# Reshaping a minibinder for aldose 1-epimerase

The target is aldose 1-epimerase from Sphingomonadaceae.

Target sequence: MIQLRSGSSEATLLPHLGGSIGGFWVDGRAILRPAPQNTASPLDAACFPLVPYANRIAGGRFSFAGEDYALPRNVAGFEHPIHGLGWIMPWVVKTQENDRAILACMHSADEHWPWDWSATQTFVLEDGALQVTLEVTNHSGRAMPCGLGQHPYFVRDPGASLTFAASGVWINEDTIPSTTAPADAFGAFVQGAVPDPASLTDNCWFGWQGTAAWDGRVVLSSSDSRFLHVFAPPGEDSICLEPTSQMPNAFNQPDFAAAGGTVVEPGDSMSLGMTIRVHPA

Starting binder: MSLKEDIQELIDFYDRIFRQYFEMFSSEEYTPEELEKNLESFVDSIKNFLINLEKIIEKHIEEAKKK

Folding the sequences together gives this model.
């Protein structure tokens, strides 16, 4: 476990557990859901990286650059391969300072992803803010389809309001995006709304403007992200506000680029930044 | 699935994790401090393997009690 400190702010990192965030506190208050003692799953962490794709690939099948691909399921309990590989891989500590760290991982082409790649996460803690930059580099001799994201679990107090602007939202059929709806289909989030505590929200907003305000003084921002995925299960003490470069199942959408599919050429890189900032009361 | 099959799936998953550690350690030079941090991380992965193994065993014990 890595400990970061800056002023009244603290963060923990779990390199062995998908390079995840273990927790983020400001003035002793948890901003992200703290990981339990002896956490053995990234699903119980505060945030995990999404690389080299975000969310599900339907049936594990897609076509890219004239080739057909079939990926096996990557995690027990999920019907589709989900969230790429970075979240279920170990990350090595490249650097560690009091208020920052760099974690890295490497993937050699295999049945789960037939490209060679490496990724870094750069964590910078300021008093009241945590910044995370995820970067992937294609080490294969051929182009790679790619999408990036972060999966933060925010502490969800009763009555907490969510504010963000987007063009619309994807409606799922069996966990896969099928049709679109107006951005206010689950509430008027552009004016601020409480996500319904009695029903599941698990949907991707497109045309996201890159900022979301949560619980009055917490602001999530990501200028690299065109999508915000909101995961708000009923009866839970957390909510996920996930900045992503792609919609779910982007590699199977008719318009690959509009879905946020990115082509990473050999030797090239792609990045996604996320900032969680806590304003004074 | 049988106990043996569940354990084999867990072994296969952690074989990938441990091989990735070996590949990363083999491909780079580390200072003593960097090596210590990464060895601590590797030990944490071993603990996670054992925690998940315990969960599989508990699941099968509970199912056996229903008989």

Every structure and binding effect here is computed, not measured, and reflects how a structure prediction model judges the interface.

## Round 1: D44E

After D44E, is the binder expected to hold the target more or less tightly?

Prediction: Far less tightly. In the starting design, our first parent, D44 on helix 2 rests against target H16. Glutamate keeps the charge and adds just one methylene, yet the binder can no longer be placed reliably. The contacts do not explain so large an effect.

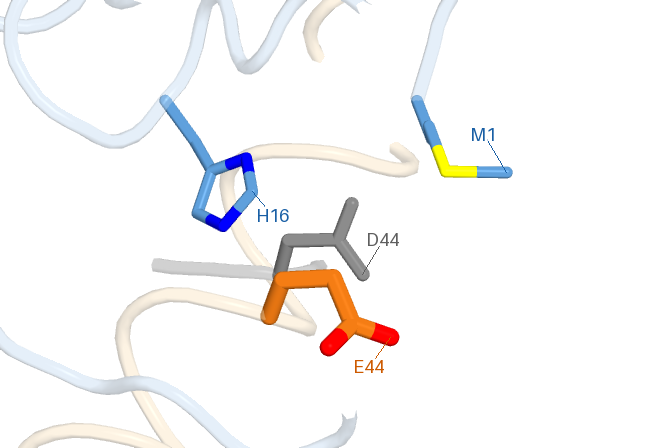
D44E beside target M1 and H16, with the old side chain gray, the new one orange and target residues blue. Only one of the repeated predictions is pictured each time, with dashes for its possible hydrogen bonds; the description keeps to bonds found in a majority of the models.

## Round 2: E23I+K37M+N38H

Does E23I+K37M+N38H enhance predicted binding?

Prediction: No, it reduces binding sharply. The parent's E23, on helix 1, hydrogen-bonds to target S108. On helix 2, K37 touches target V93, while N38 bonds to that valine's backbone. The variant has no dependable binding position. Losing polar anchors may be why, but no single replacement can be blamed.

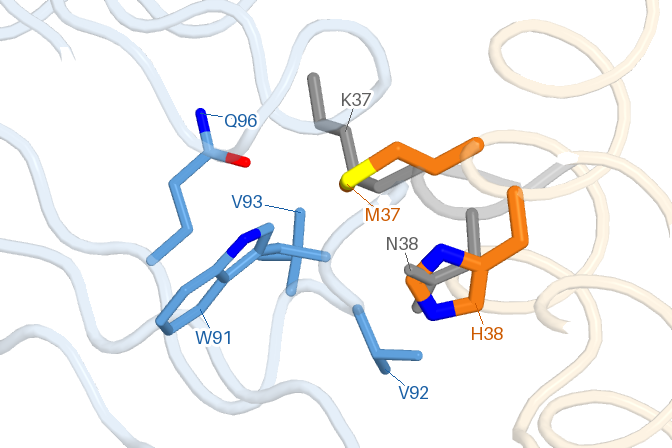
N38H and K37M with target W91, V92, V93 and Q96.

## Round 3: Y21V

Where does the model put Y21V: stronger binder, weaker binder or no change?

Prediction: A much weaker binder. The ring of Y21, on helix 1, lies against target P90. With valine, no convincing complex emerges, perhaps because a short, branched side chain cannot fill the ring's space.

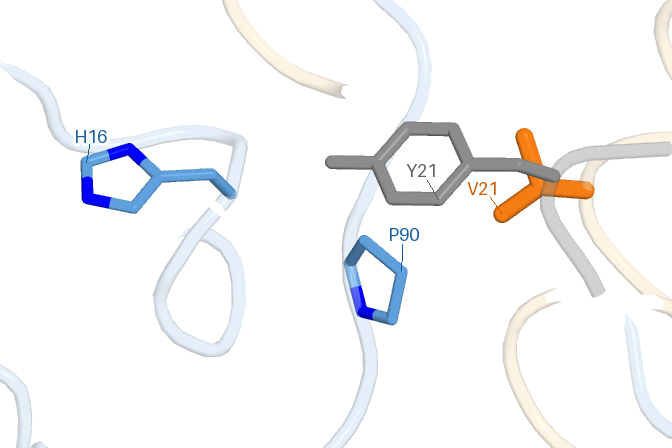
Y21V near target H16 and P90.

## Round 4: N48F

With N48F, does the modelled grip tighten or loosen?

Prediction: It loosens greatly. N48 on helix 2 sits against target A40, and phenylalanine leaves the binder's placement uncertain. The ring may be too bulky beside this target loop.

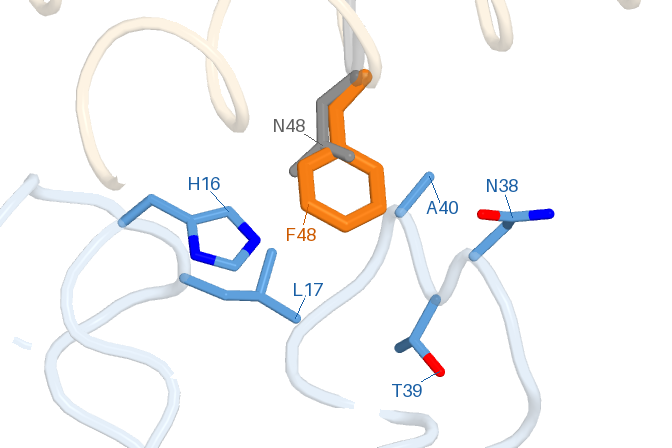
N48F laid onto the parent's pose, with target H16, L17, N38, T39 and A40.

## Round 5: S41D+D44E+S45N

Is S41D+D44E+S45N expected to improve binding?

Prediction: No, binding weakens. On helix 2, the hydrogen bond to the backbone of target H16 passes from S41 to N45, while D41 and E44 lean on that histidine. Binder E9 and E34 gain salt bridges to target R73 and K94, respectively, but binder N38 loses its hold on target V93, which may outweigh those gains.

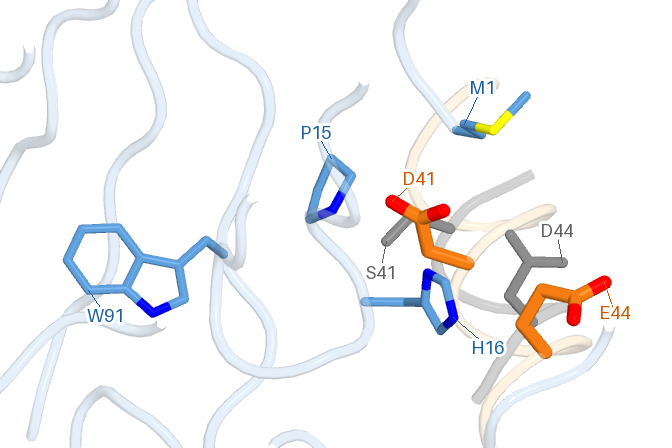
S41D and D44E among target M1, P15, H16 and W91.

## Round 6: E28F

Does E28F come out as a stronger binder, a weaker one or neither in the model?

Prediction: A much stronger binder. Loop residue E28 gives up a salt bridge to target K94, and F28 settles against target V92 and M106. Binder E23 and S27 also gain contact with that methionine, although binder S41 loses its bond to target H16. Burying a hydrophobic patch probably pays more than pairing charges that water solvates well. This variant becomes the parent.

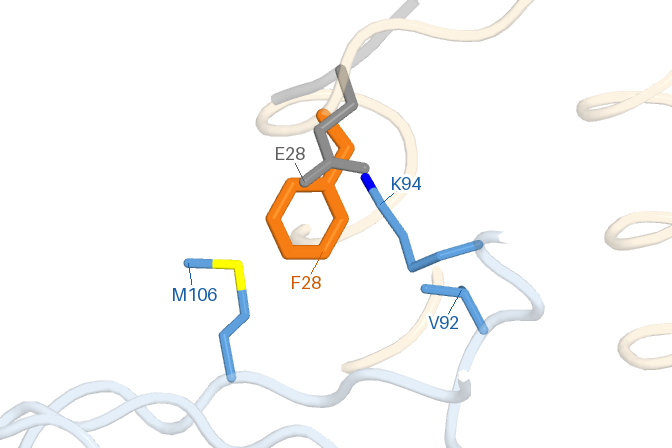
E28F with target V92, K94 and M106.

## Round 7: F13V+F28Q+N48L

After F13V+F28Q+N48L, is predicted affinity higher or lower?

Prediction: Far lower. On helix 1, V13 loses the contact F13 makes with target I88. Binder Q28 hydrogen-bonds to target K94 instead of covering V92 and M106. Binder L48 touches target H16 as well as A40, but this apparently cannot offset removing the aromatic rings.

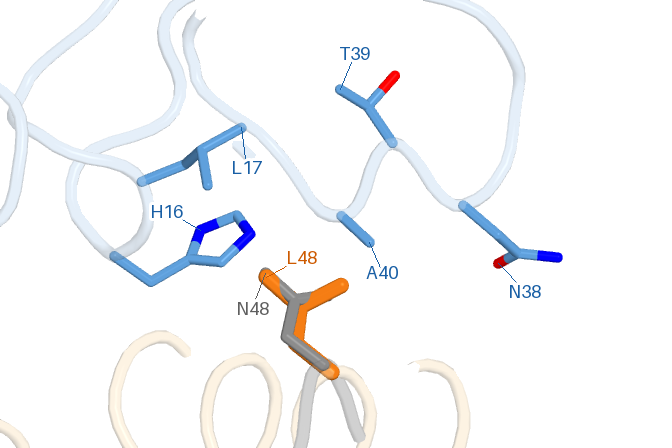
N48L near target H16, L17, N38, T39 and A40.

## Round 8: E9D+Y30E+N48D

Does E9D+Y30E+N48D strengthen computed binding?

Prediction: No, it weakens it greatly. E9 on helix 1 and Y30 in the loop only graze target A76 and V92, respectively, and their replacements make no lasting contact. Binder D48 stays on target A40 and hydrogen-bonds to H16, yet packing thins at target M106 and V93. The tyrosine might support the binder's loop, though its role is not isolated.

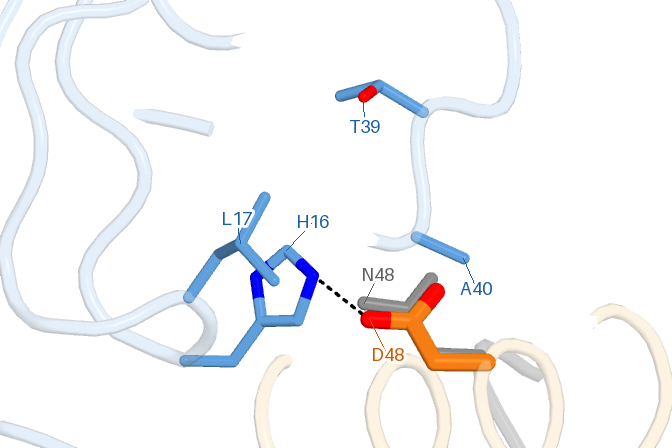
N48D beside target H16, L17, T39 and A40.

## Round 9: Q20A

Stronger, weaker or unchanged: what is the forecast for Q20A?

Prediction: About unchanged, so the parent stays. Q20 on helix 1 spans target M89 and P90, whereas alanine reaches only the proline. Binder Y21 picks up target V92 while some other contacts fade, suggesting that the glutamine is dispensable in this parent.

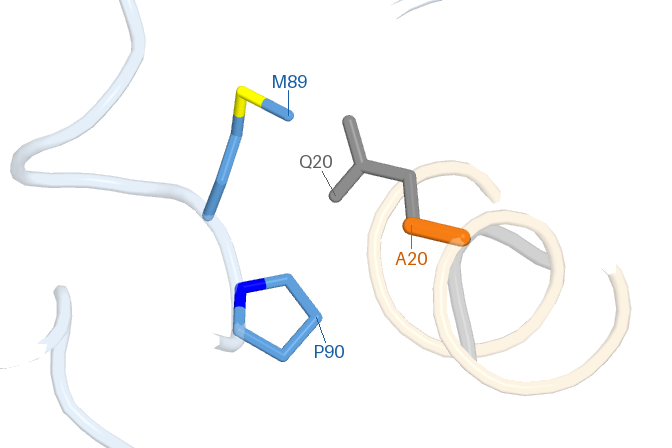
Q20A with target M89 and P90.

## Round 10: F13Y+Y21F+N38D

After F13Y+Y21F+N38D, does the modelled binder cling more or less firmly?

Prediction: Far less firmly, with no trustworthy placement. The parent's F13 and Y21 meet target I88 and P90, respectively; one ring gains a hydroxyl and the other loses one. Aspartate lacks the amide donor that binder N38 can offer the backbone of target V93, a plausible but unproven cause.

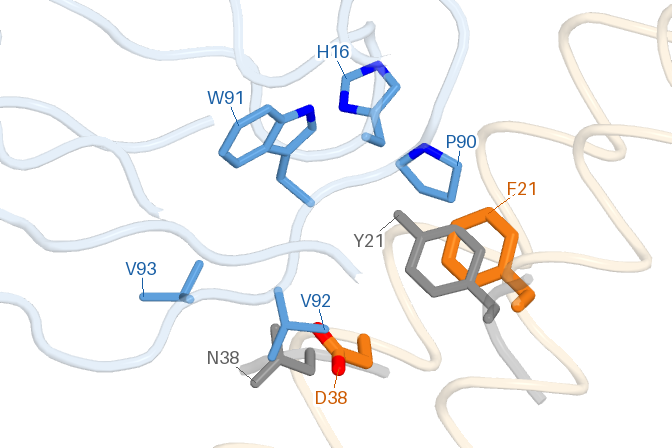
N38D and Y21F with target H16, P90, W91, V92 and V93.

## Round 11: E9K+S27Q+N52Y

Does E9K+S27Q+N52Y boost predicted binding?

Prediction: No, it cuts binding steeply. Binder K9 finds no stable partner, and Q27, at the end of helix 1, still touches target M106. On helix 2, Y52 keeps the bond from N52 to the backbone of target A40 and adds packing there. Binder E23 slips off target M106, but these small differences hardly explain the drop.

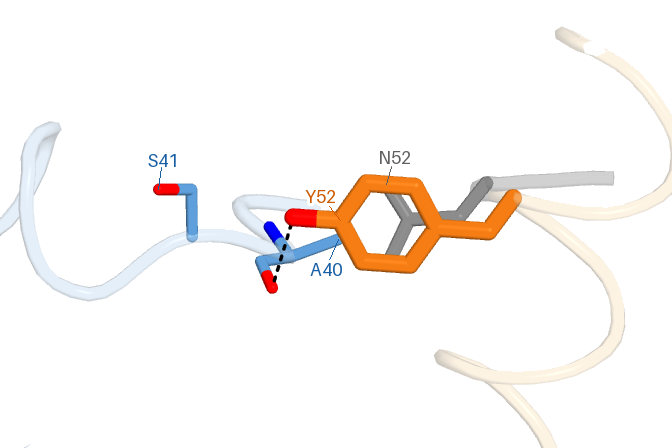
N52Y next to target A40 and S41.

## Round 12: K37Q

Is K37Q predicted to be stronger, weaker or no different?

Prediction: Essentially no different, and it is not kept. Like lysine, glutamine lies against target V93 and hydrogen-bonds to Q96, so the positive charge seems unnecessary.

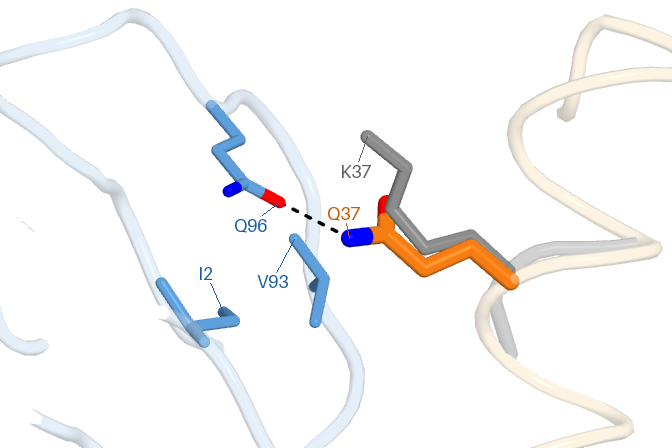
K37Q with target I2, V93 and Q96.

## Round 13: F28L

With F28L, does computed affinity rise or fall?

Prediction: It falls. Leucine retains target M106 but loses V92, and binder E23 also leaves the methionine. Being hydrophobic is apparently not enough: the broad ring seems better shaped to span these neighboring target strands.

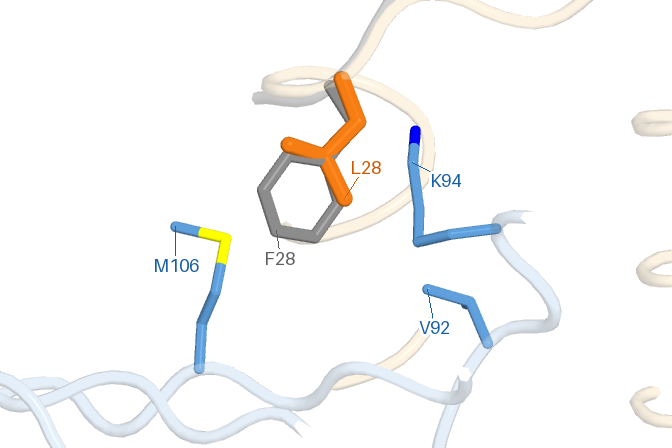
F28L near target V92, K94 and M106.

## Round 14: E23Q

Does E23Q enhance binding in the model?

Prediction: No, binding is about the same, and the parent stands. Q23 preserves the hydrogen bond to target S108 while giving up contact with M106. Neither that contact nor the charge appears to matter much.

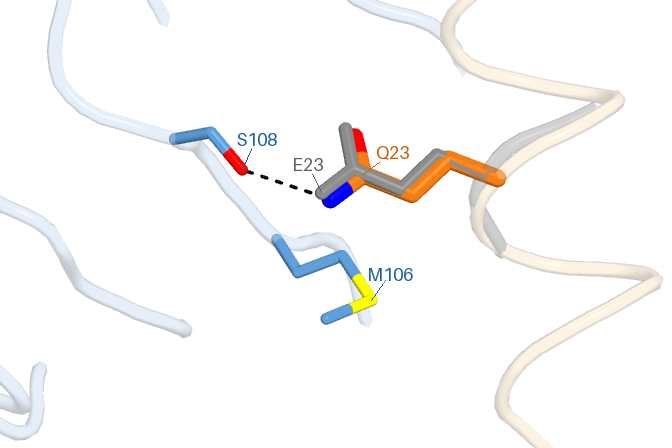
E23Q beside target M106 and S108.

## Round 15: S26T+S27K+F28D

How does the model sort S26T+S27K+F28D: stronger, weaker or unchanged?

Prediction: Weaker. Binder position 26 stays clear of the target, and K27 only brushes target S108, where S27 had met target M106. Binder D28 restores a salt bridge to target K94 but uncovers V92 and M106, which is probably the main cost.

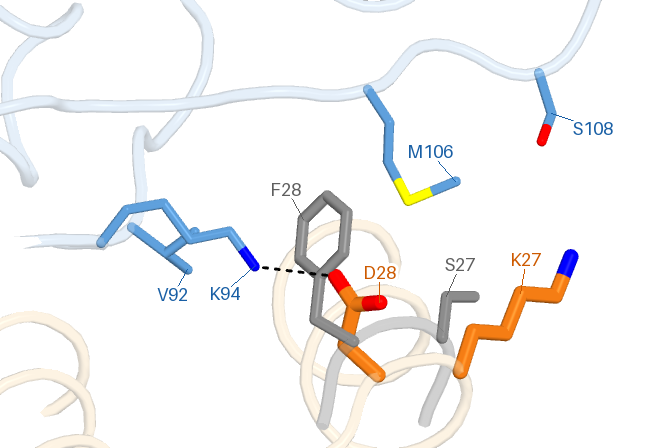
F28D and S27K with target V92, K94, M106 and S108.

## Round 16: F13H+E34L+K37Q

After F13H+E34L+K37Q, is binding expected to be tighter or looser?

Prediction: Tighter, making this the new parent. On helix 2, E34 scarcely reaches target K94, whereas L34 nestles against target V93 and K94. Binder H13 and Q37 keep their predecessors' partners, Q20 gains a bond to the backbone of target P90, and binder Y21 and M24 reach target V92 and W91, respectively. Leucine suits valine and the hydrocarbon stem of lysine, but the gain belongs to the replacements as a set.

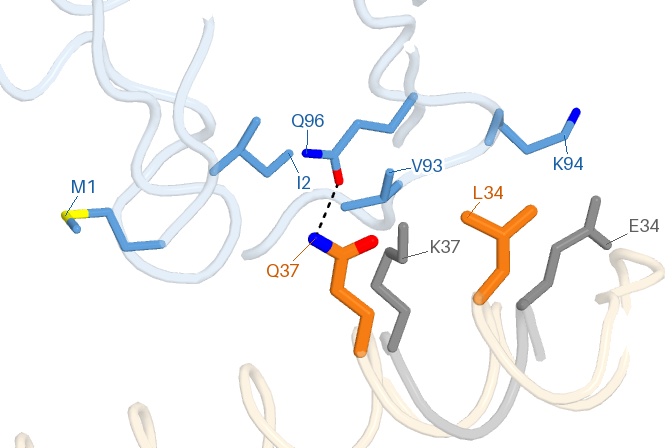
K37Q and E34L among target M1, I2, V93, K94 and Q96.

## Round 17: S27Y+N38V+S41M

Does S27Y+N38V+S41M improve predicted binding?

Prediction: No, it reduces binding greatly, and the binder shifts position. Its Y27 keeps target M106 and adds hydrogen bonds to S118 and H139, while its M41 presses on target H16. But binder V38 loses the asparagine's contacts with target V92 and V93, including the backbone bond. The new contacts seem a poor substitute for that anchor.

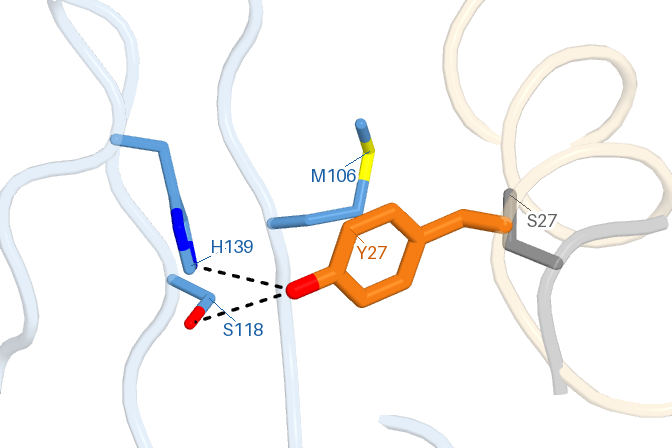
S27Y with target M106, S118 and H139.

## What this target wants

The best design comes from round 16 and carries F13H+E28F+E34L+K37Q. It has a confidently modelled interface and is predicted to bind far better than the start.

Final binder: MSLKEDIQELIDHYDRIFRQYFEMFSSFEYTPELLEQNLESFVDSIKNFLINLEKIIEKHIEEAKKK

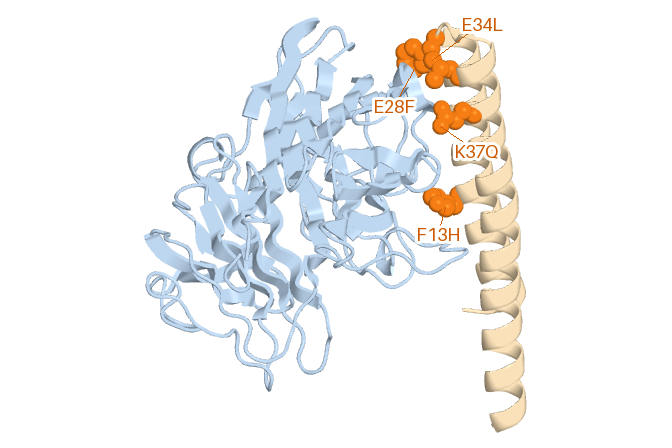
The final complex, with the target pale blue, the binder pale orange and side chains that differ from the start as orange spheres.

The predictions favor hydrophobic coverage of the target from I88 to K94, together with M106. The clearest preference is phenylalanine at binder position 28, over target V92 and M106, where leucine and glutamate both do worse. They also favor keeping binder Y21 against target P90. Binder I17 and M24 share this surface, though neither is varied, and L34 extends the coverage as part of a successful combination.

Among the binder's polar residues, the predictions favor D44 by target H16, N48 by target A40, and N38 bonded to the backbone of target V93, although position 38 is only ever changed alongside others. Binder positions 23 and 37 accept neutral glutamine, and position 20 tolerates alanine in an earlier parent.

The modelling argues against shrinking binder Y21, lengthening D44, putting a bulky ring at 48 or trading F28 for a polar side chain. Here, extra salt bridges and hydrogen bonds do not by themselves signal better predicted binding.